# A nanobody against an Actinomycetes N-acetyltransferase

The surface covered by this nanobody consisted of neighbouring strands and their connecting loops, with a helical patch to one side. The target was an N-acetyltransferase from an Actinomycetes bacterium, possibly just one domain of it.

Target sequence: MTQAEQVQHVPERSRFELACTGGPAVLTYVRTGDRVVLDHTLVPAACEGQGLGSALARAALTWASQEGLVVVPQCWFVRGWIERHHGEIALTTA

Starting nanobody: QVQLVESGGGLVQAGGSLRLSCTASGYTFGIPYMAWYRQAPGKERELVAAIYIDGYPNYADSVKGRFTISRDNTKNTVSLQMDSLKPEDTAVYYCNALVDDSGRERNYHFWGQGTQVTVSS

Modelled complex:
Amino acid sequence: MTQAEQVQHVPERSRFELACTGGPAVLTYVRTGDRVVLDHTLVPAACEGQGLGSALARAALTWASQEGLVVVPQCWFVRGWIERHHGEIALTTA
Amino acid sequence: QVQLVESGGGLVQAGGSLRLSCTASGYTFGIPYMAWYRQAPGKERELVAAIYIDGYPNYADSVKGRFTISRDNTKNTVSLQMDSLKPEDTAVYYCNALVDDSGRERNYHFWGQGTQVTVSS
């Protein structure tokens, strides 16, 4: 079972969460219609180096693909993730 | 470069209160995430409380109901109100800020020098 499968989508707070010791890691977004801006990936110090940022990015991008959204990867981490995992997820980016 | 300065530590008797403050400088925008960690002698540093730019707080189970984190985004200041203090709260408390302006930069987390909190019985 992958860390991505443990990511919780919290739409009422416009973010994805992943549990970590002492507090959640999050990826936040702003959605307007069929467009979504992925703006922050925040991993608490207690959980650095455990792949949580990658798991959050995968979950958010998979969700955006399934919803047919146009993704604006404003977050540097997400932008790099898409480049490194080119072709893994069918994305429309702006 | 973000620089963090803590204040408000000290010696207090059990059941007492302290308020910690931390001000970030060197960054003109709101910092997305600020937190307090603590470290007692011989133990690993642990998260005490965190607060995101939208004001949503997160607390360690051991401090829920006793500690309150708050922030002033116009001054990039985070505070920790600590009530009903116990001897086990004795530790050095560190302010932490997380910015993602580089996404992967080595200075991703910034730390203060720490302030000692000592709770006597």
């Amino acid at each position: 079972m992958t860390q991505a499968e443990q990511v919780q989508h919290v739409p009422e707070r416009s973010r994805f969460e992943l549990a970590c010791t002492g507090g959640p890691a999050v990826l936040t977004y702003v959605r307007t219609g069929d467009r979504v801006v992925l703006d922050h990936t925040l991993v608490p110090a207690a959980c650095e180096g455990q792949g949580l940022g990658s798991a959050l990015a995968r979950a958010a991008l998979t969700w955006a693909s399934q919803e047919g959204l146009v993704v604006v990867p404003q977050c540097w981490f997400v932008r790099g993730w898409i480049e490194r995992h080119h072709g893994e997820i069918a994305l429309t980016t702006a | 470069q973000v620089q963090l300065v803590e204040s408000g530590g000290g010696l207090v008797q059990a059941g007492g209160s302290l308020r910690l403050s931390c001000t970030a400088s060197g960054y003109t925008f709101g910092i997305p995430y600020m937190a307090w960690y603590r470290q007692a002698p011989g133990k690993e540093r642990e998260l005490v409380a965190a607060i995101y730019i939208d004001g949503y707080p997160n607390y360690a189970d051991s401090v829920k109901g006793r500690f309150t984190i708050s922030r002033d985004n116009t001054k990039n200041t985070v505070s920790l109100q600590m009530d009903s203090l116990k001897p086990e709260d004795t530790a050095v408390y560190y302010c932490n800020a997380l910015v993602d302006d580089s996404g992967r930069e080595r200075n991703y987390h910034f730390w203060g020098q720490g302030t000692q909190v000592t709770v006597s019985s």

Residues are numbered sequentially along each chain, not by an antibody scheme. Every structure here was computed, and every effect reflects how a prediction rated the interface, not a measurement. Each variant was built on, and compared with, the best design up to that point, called the parent sequence.

## The target's Pro24 and Pro44 loops

We began with Pro32→Leu, Ser102→His and His109→Lys. The binder's Pro32 lay against the target's His40 and Leu42, and Ser102 grazed its Trp76. His109 hydrogen-bonded to the target's Glu48 and the backbone of Val43 and Ala45, while resting on Pro44. The combination was predicted to be severely damaging. No reliable pose emerged, and the blame could not be apportioned.

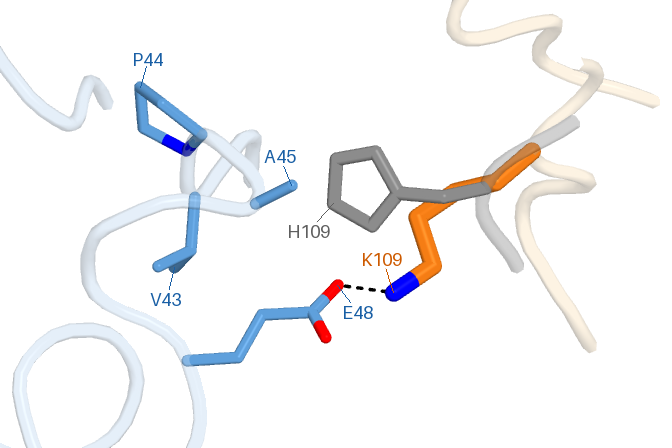
His109→Lys beside the target's Val43, Pro44, Ala45 and Glu48, with the old side chain gray, the new one orange and target residues blue. Only one of the repeated predictions is pictured each time, with dashes for its possible hydrogen bonds; some don't hold up in repeat predictions, and the text doesn't count them.

Asn58→Val changed a CDR2 residue that leaned on the target's Pro24. It was predicted to destabilize the complex. The pose became uncertain, perhaps because a branched, nonpolar side chain suited this backbone-rich loop poorly.

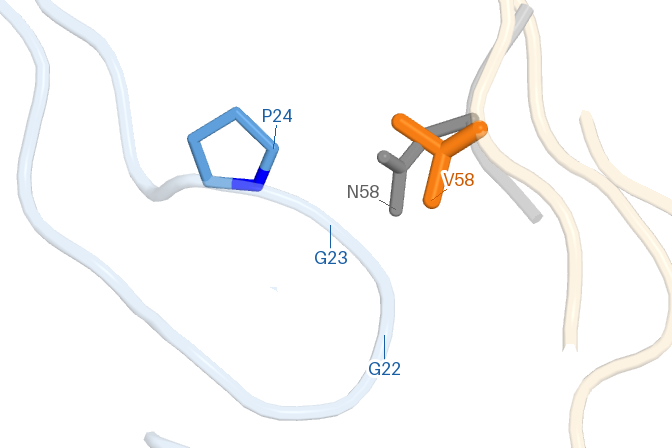
Asn58→Val near the target's Gly22, Gly23 and Pro24.

His109→Tyr revisited the CDR3 residue covering the target's Pro44, Ala45 and Glu48. This was predicted to be advantageous, and it became the parent sequence. Tyrosine kept that packing and the hydrogen bond to Val43, though not the others. The binder's Asn107 also bonded to the Val43 backbone, and its Glu105 reached the target's Gly80 and formed a salt bridge with Arg84. The larger ring may have seated the whole loop better.

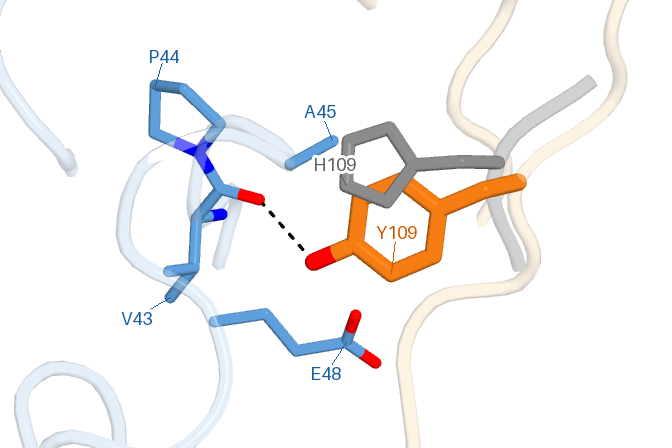
His109→Tyr against the target's Val43, Pro44, Ala45 and Glu48.

## CDR3 beside the target's His40 and Trp76

Asp100→Arg reversed the charge of a residue that touched and hydrogen-bonded to the target's His40. The mutation was predicted to destabilize the complex sharply. No convincing pose remained, suggesting that a long, positive side chain did not fit there.

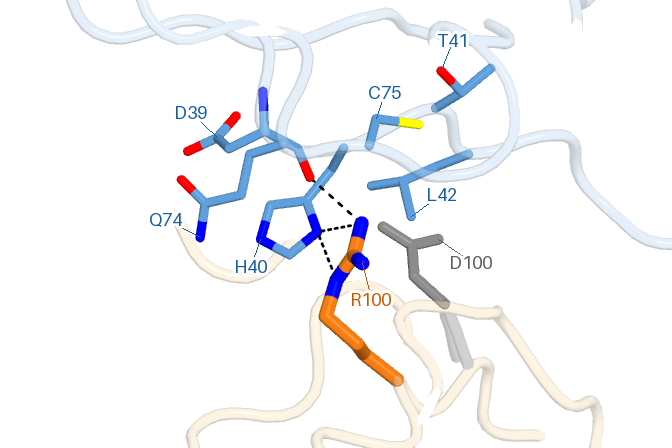
Asp100→Arg near the target's Asp39, His40, Thr41, Leu42 and Cys75.

Next came Asp101→Pro with Tyr109→Gly. Asp101 only brushed the target's Trp76, whereas Tyr109 covered its Pro44 loop. Together they were predicted to be highly damaging, and the model could not place the binder confidently. Either losing the ring or constraining CDR3 with proline could have been responsible.

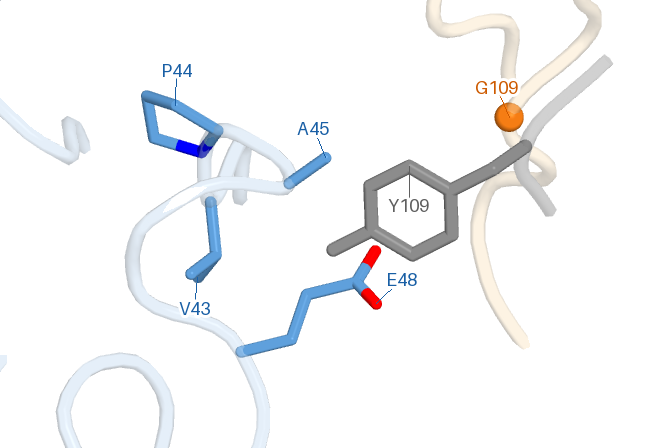
Tyr109→Gly beside the target's Val43, Pro44, Ala45 and Glu48.

Ser102→Arg replaced a small residue resting on the target's Trp76. It was predicted to be tolerated, with essentially no change, so the parent sequence stayed. Arginine found no lasting partner, implying that the serine contact had mattered little.

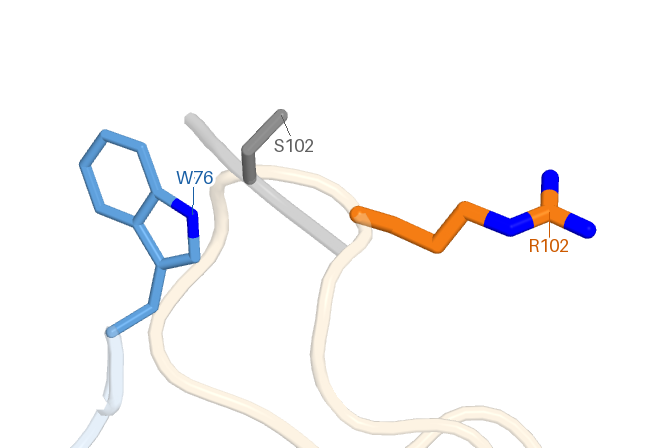
Ser102→Arg near the target's Trp76.

## CDR2 and the target's Arg13 and Arg15

Tyr56→Glu, Leu98→Val and Gly103→Ala arrived together. Tyr56 packed against and hydrogen-bonded to the target's Arg13, Leu98 sat on its Leu42 and Val43, and Gly103 skimmed its Trp76. The trio was predicted to be damaging. Glu56 formed a salt bridge with Arg13, but the shorter Val98 scarcely reached its partners, Ala103 made no stable contact, and the binder's Glu105 left Gly80. The new charge pair apparently could not offset the lost packing.

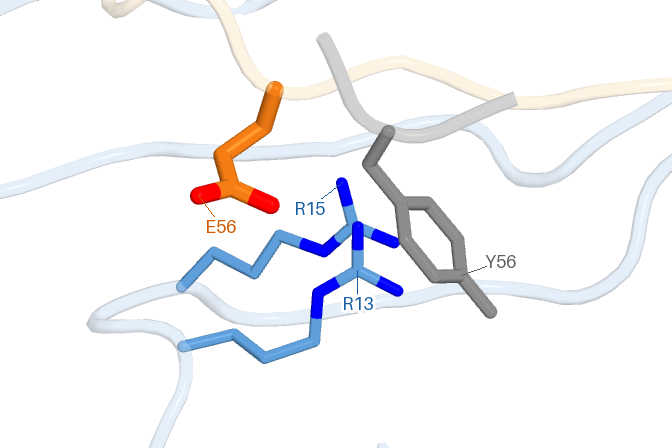
Tyr56→Glu facing the target's Arg13 and Arg15.

Another variant combined Tyr52→Val, Asn58→His and Asp100→Gly. Tyr52 bonded to the target's Pro24 backbone and packed on Val26, Asn58 now only skirted Gly22 to Pro24, and Asp100 held His40. These mutations were predicted to stabilize the complex, and all were carried forward. Val52 packed on the target's Arg15, while His58 hydrogen-bonded to that arginine and lay on Gly23 and Pro24. The binder's Tyr33 gained hydrogen bonds to the backbone of Gly23 and Pro24, possibly using room vacated by Tyr52. These gains seemingly outweighed losses that included Tyr56's hydrogen bond and most contact with the target's His40.

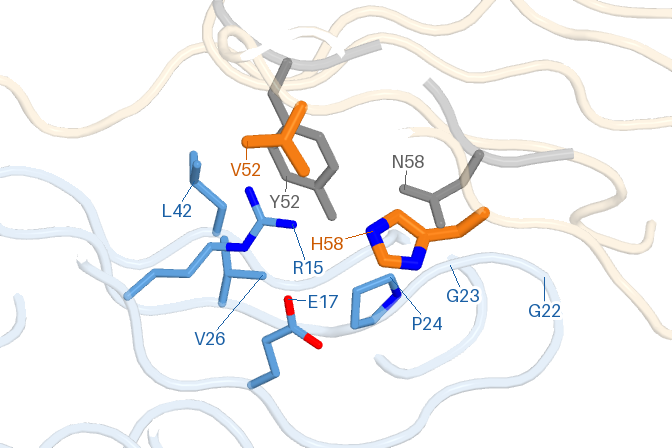
Asn58→His and Tyr52→Val near the target's Arg15, Gly23, Pro24 and Val26.

## The target's Leu42 and the neighbouring strands

Pro32→Glu altered the CDR1 residue lying on the target's Leu42. The prediction was of severe destabilization, with no dependable pose. Glutamate probably served poorly in place of a compact, rigid ring on a hydrophobic neighbour.

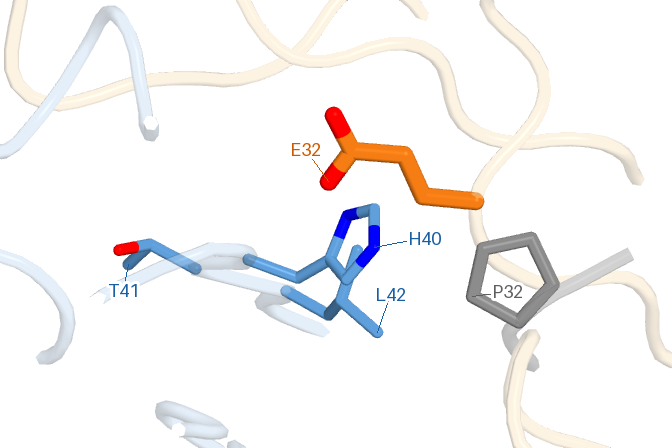
Pro32→Glu beside the target's His40, Thr41 and Leu42.

Pro32→Glu was then paired with Val52→Tyr, changing the contacts with the target's Leu42 and Arg15 respectively. This too was predicted to be very damaging. Glu32 still touched Leu42, and Tyr52 regained the target's Pro24 and Val26. However, the binder's Tyr33 traded its hold on Gly23 and Pro24 for a backbone bond to Gly22, hinting that the tyrosines competed.

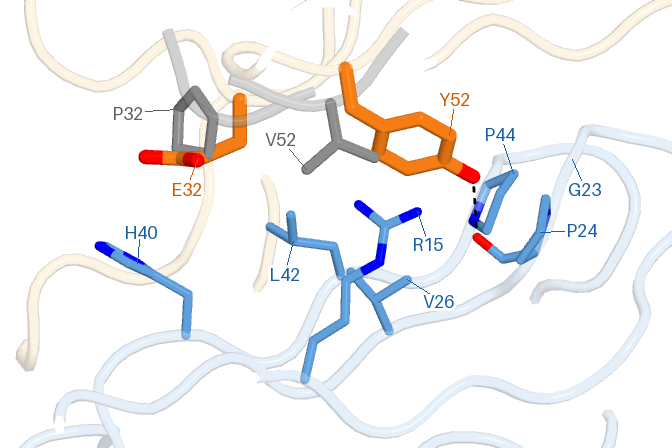
Val52→Tyr and Pro32→Glu near the target's Arg15, Pro24, Val26 and Leu42.

Tyr56→Leu exchanged the ring packed on the target's Arg13 for an aliphatic group. It was predicted to destabilize the complex greatly, leaving the pose unresolved. An aromatic face can interact favorably with arginine's flat, positive end, which leucine presumably could not match.

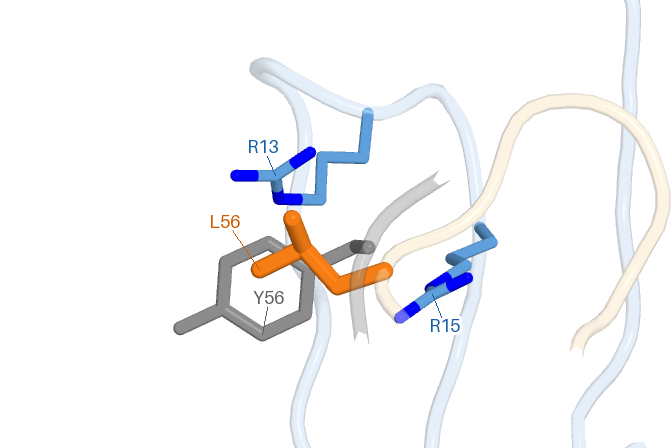
Tyr56→Leu facing the target's Arg13 and Arg15.

Ala50→Met, Leu98→Phe and Tyr109→Thr followed. Ala50 lay just within reach of the target's Gly22 and Gly23, Leu98 met its Leu42 and Val43, and Tyr109 covered its Pro44 loop. Heavy damage was predicted, and no credible pose appeared. Crowding at 50 or 98 and loss of the ring at 109 were all plausible causes.

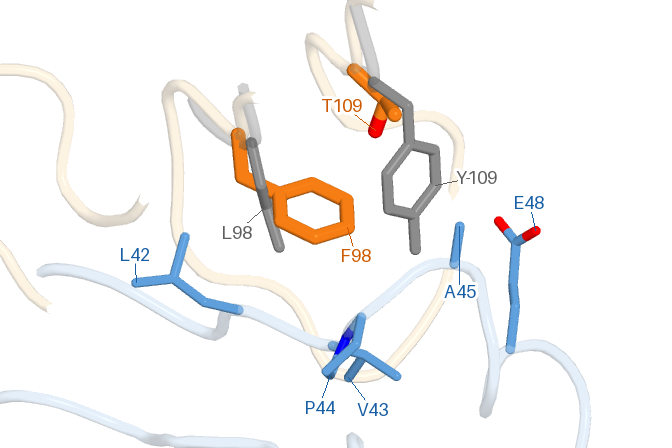
Leu98→Phe and Tyr109→Thr, overlaid on the earlier design's pose, beside the target's Leu42 to Ala45 and Glu48.

Val52→Tyr alone replaced the valine resting on the target's Arg15. Even by itself, it was predicted to be strongly destabilizing. Tyr52 recovered the target's Pro24 and Val26, but the binder's Tyr33 again lost Gly23 and Pro24. In this background, valine's advantage therefore seemed to lie in leaving room for Tyr33.

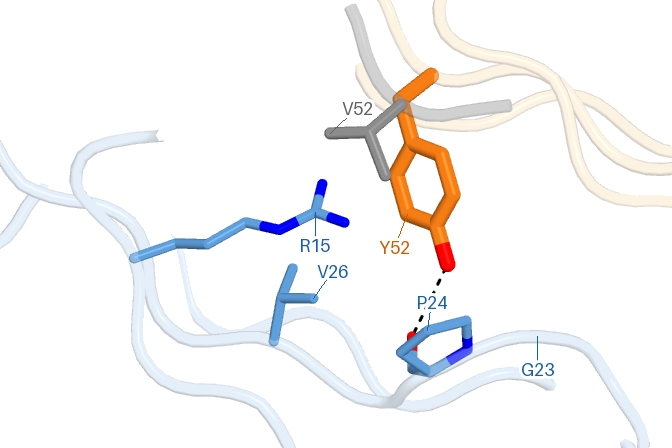
Val52→Tyr near the target's Arg15, Gly23, Pro24 and Val26.

Tyr56→Ser put a small hydroxyl-bearing residue where the ring had met the target's Arg13. The change was predicted to be severely damaging, and the pose was unreliable. Since neither a hydroxyl nor leucine's bulk sufficed, the aromatic ring itself probably mattered.

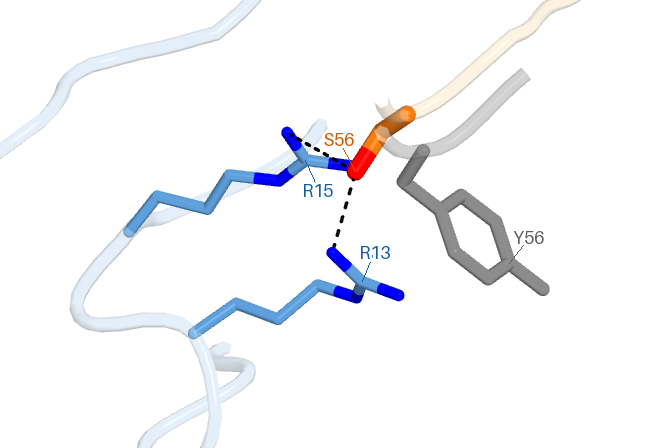
Tyr56→Ser facing the target's Arg13 and Arg15.

## CDR1 and CDR3 around the target's His40

Pro32→Glu was combined with Ser102→Arg. The proline packed on the target's Leu42, while the serine now grazed its His40 and Gln74. A large destabilization was predicted, with no trustworthy pose. Glu32 was the likelier cause, given each mutation's earlier behaviour alone.

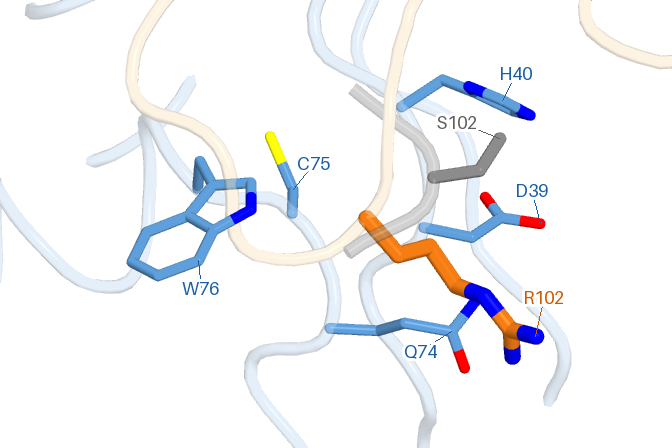
Ser102→Arg, overlaid on the earlier design's pose, near the target's His40, Gln74 and Trp76.

Gly100→Asp with Ser102→Arg changed residues that made only glancing contact, the first with the target's His40 and Leu42, the second with His40 and Gln74. The pair was predicted to be advantageous and became the parent sequence. Asp100 hydrogen-bonded to His40 and the Thr41 backbone and packed on Leu42, whereas Arg102 had no steady partner. The binder's Pro32 regained His40 and its Glu105 settled on Phe77 and Gly80, although Asp101 let go of the target's Cys75 to Phe77. The contacts pointed to aspartate as the contributor, but it was not tested separately here.

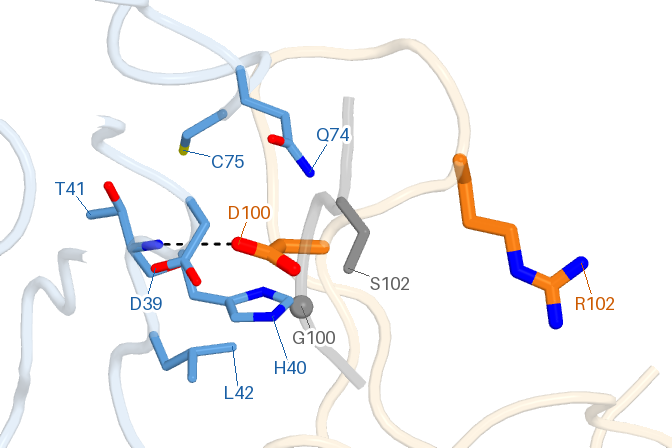
Gly100→Asp and Ser102→Arg near the target's His40, Thr41, Leu42 and Gln74.

Pro32→Glu was also tried with Tyr108→Arg. Pro32 rested on the target's His40 and Leu42, and Tyr108 had no consistent target contact. The variant was predicted to be highly damaging. It lacked a well-defined pose, as with Pro32→Glu alone, so Arg108's own effect remained unknown.

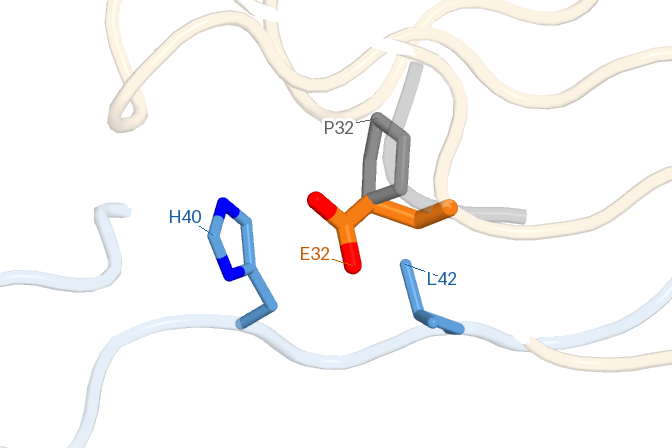
Pro32→Glu beside the target's His40 and Leu42.

## What the predictions favor on this surface

The best design carried Tyr52→Val, Asn58→His, Ser102→Arg and His109→Tyr. It had a confidently modelled interface and was predicted to form a far more stable complex than the starting nanobody.

Final nanobody: QVQLVESGGGLVQAGGSLRLSCTASGYTFGIPYMAWYRQAPGKERELVAAIVIDGYPHYADSVKGRFTISRDNTKNTVSLQMDSLKPEDTAVYYCNALVDDRGRERNYYFWGQGTQVTVSS

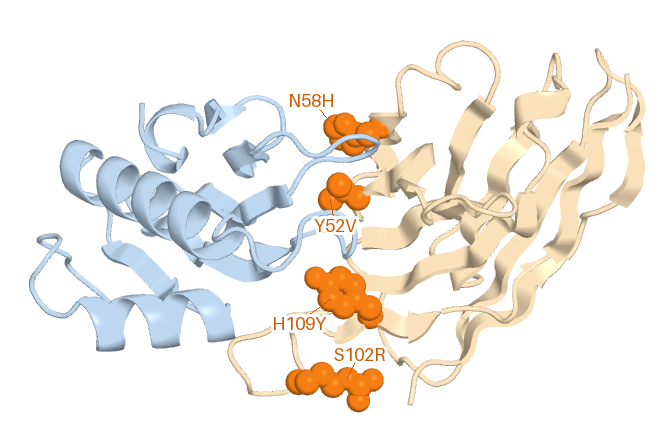
The whole final complex, with the target pale blue, the binder pale orange and side chains that differ from the start as orange spheres.

At the centre, the predictions favored compact hydrophobic contact with the target's Leu42 from the binder's Pro32 and Leu98, though position 98 was never varied alone. They favored a short hydrogen-bonding residue, Asp100, beside the target's His40, and an aromatic Tyr109 across its Pro44 loop. The binder's Glu105 paired with the target's Arg84, although its importance was untested.

On the CDR2 side, they favored a tyrosine ring at 56 against the target's Arg13, and a small Val52 that apparently let the binder's Tyr33 reach the target's Gly23 and Pro24. A polar His58 facing the target's Arg15 belonged to that arrangement. Position 102 accepted serine or arginine.

The predictions argued against glutamate at 32, arginine at 100, valine at 58, leucine or serine at 56, and a return to bulky tyrosine at 52 once His58 was in place.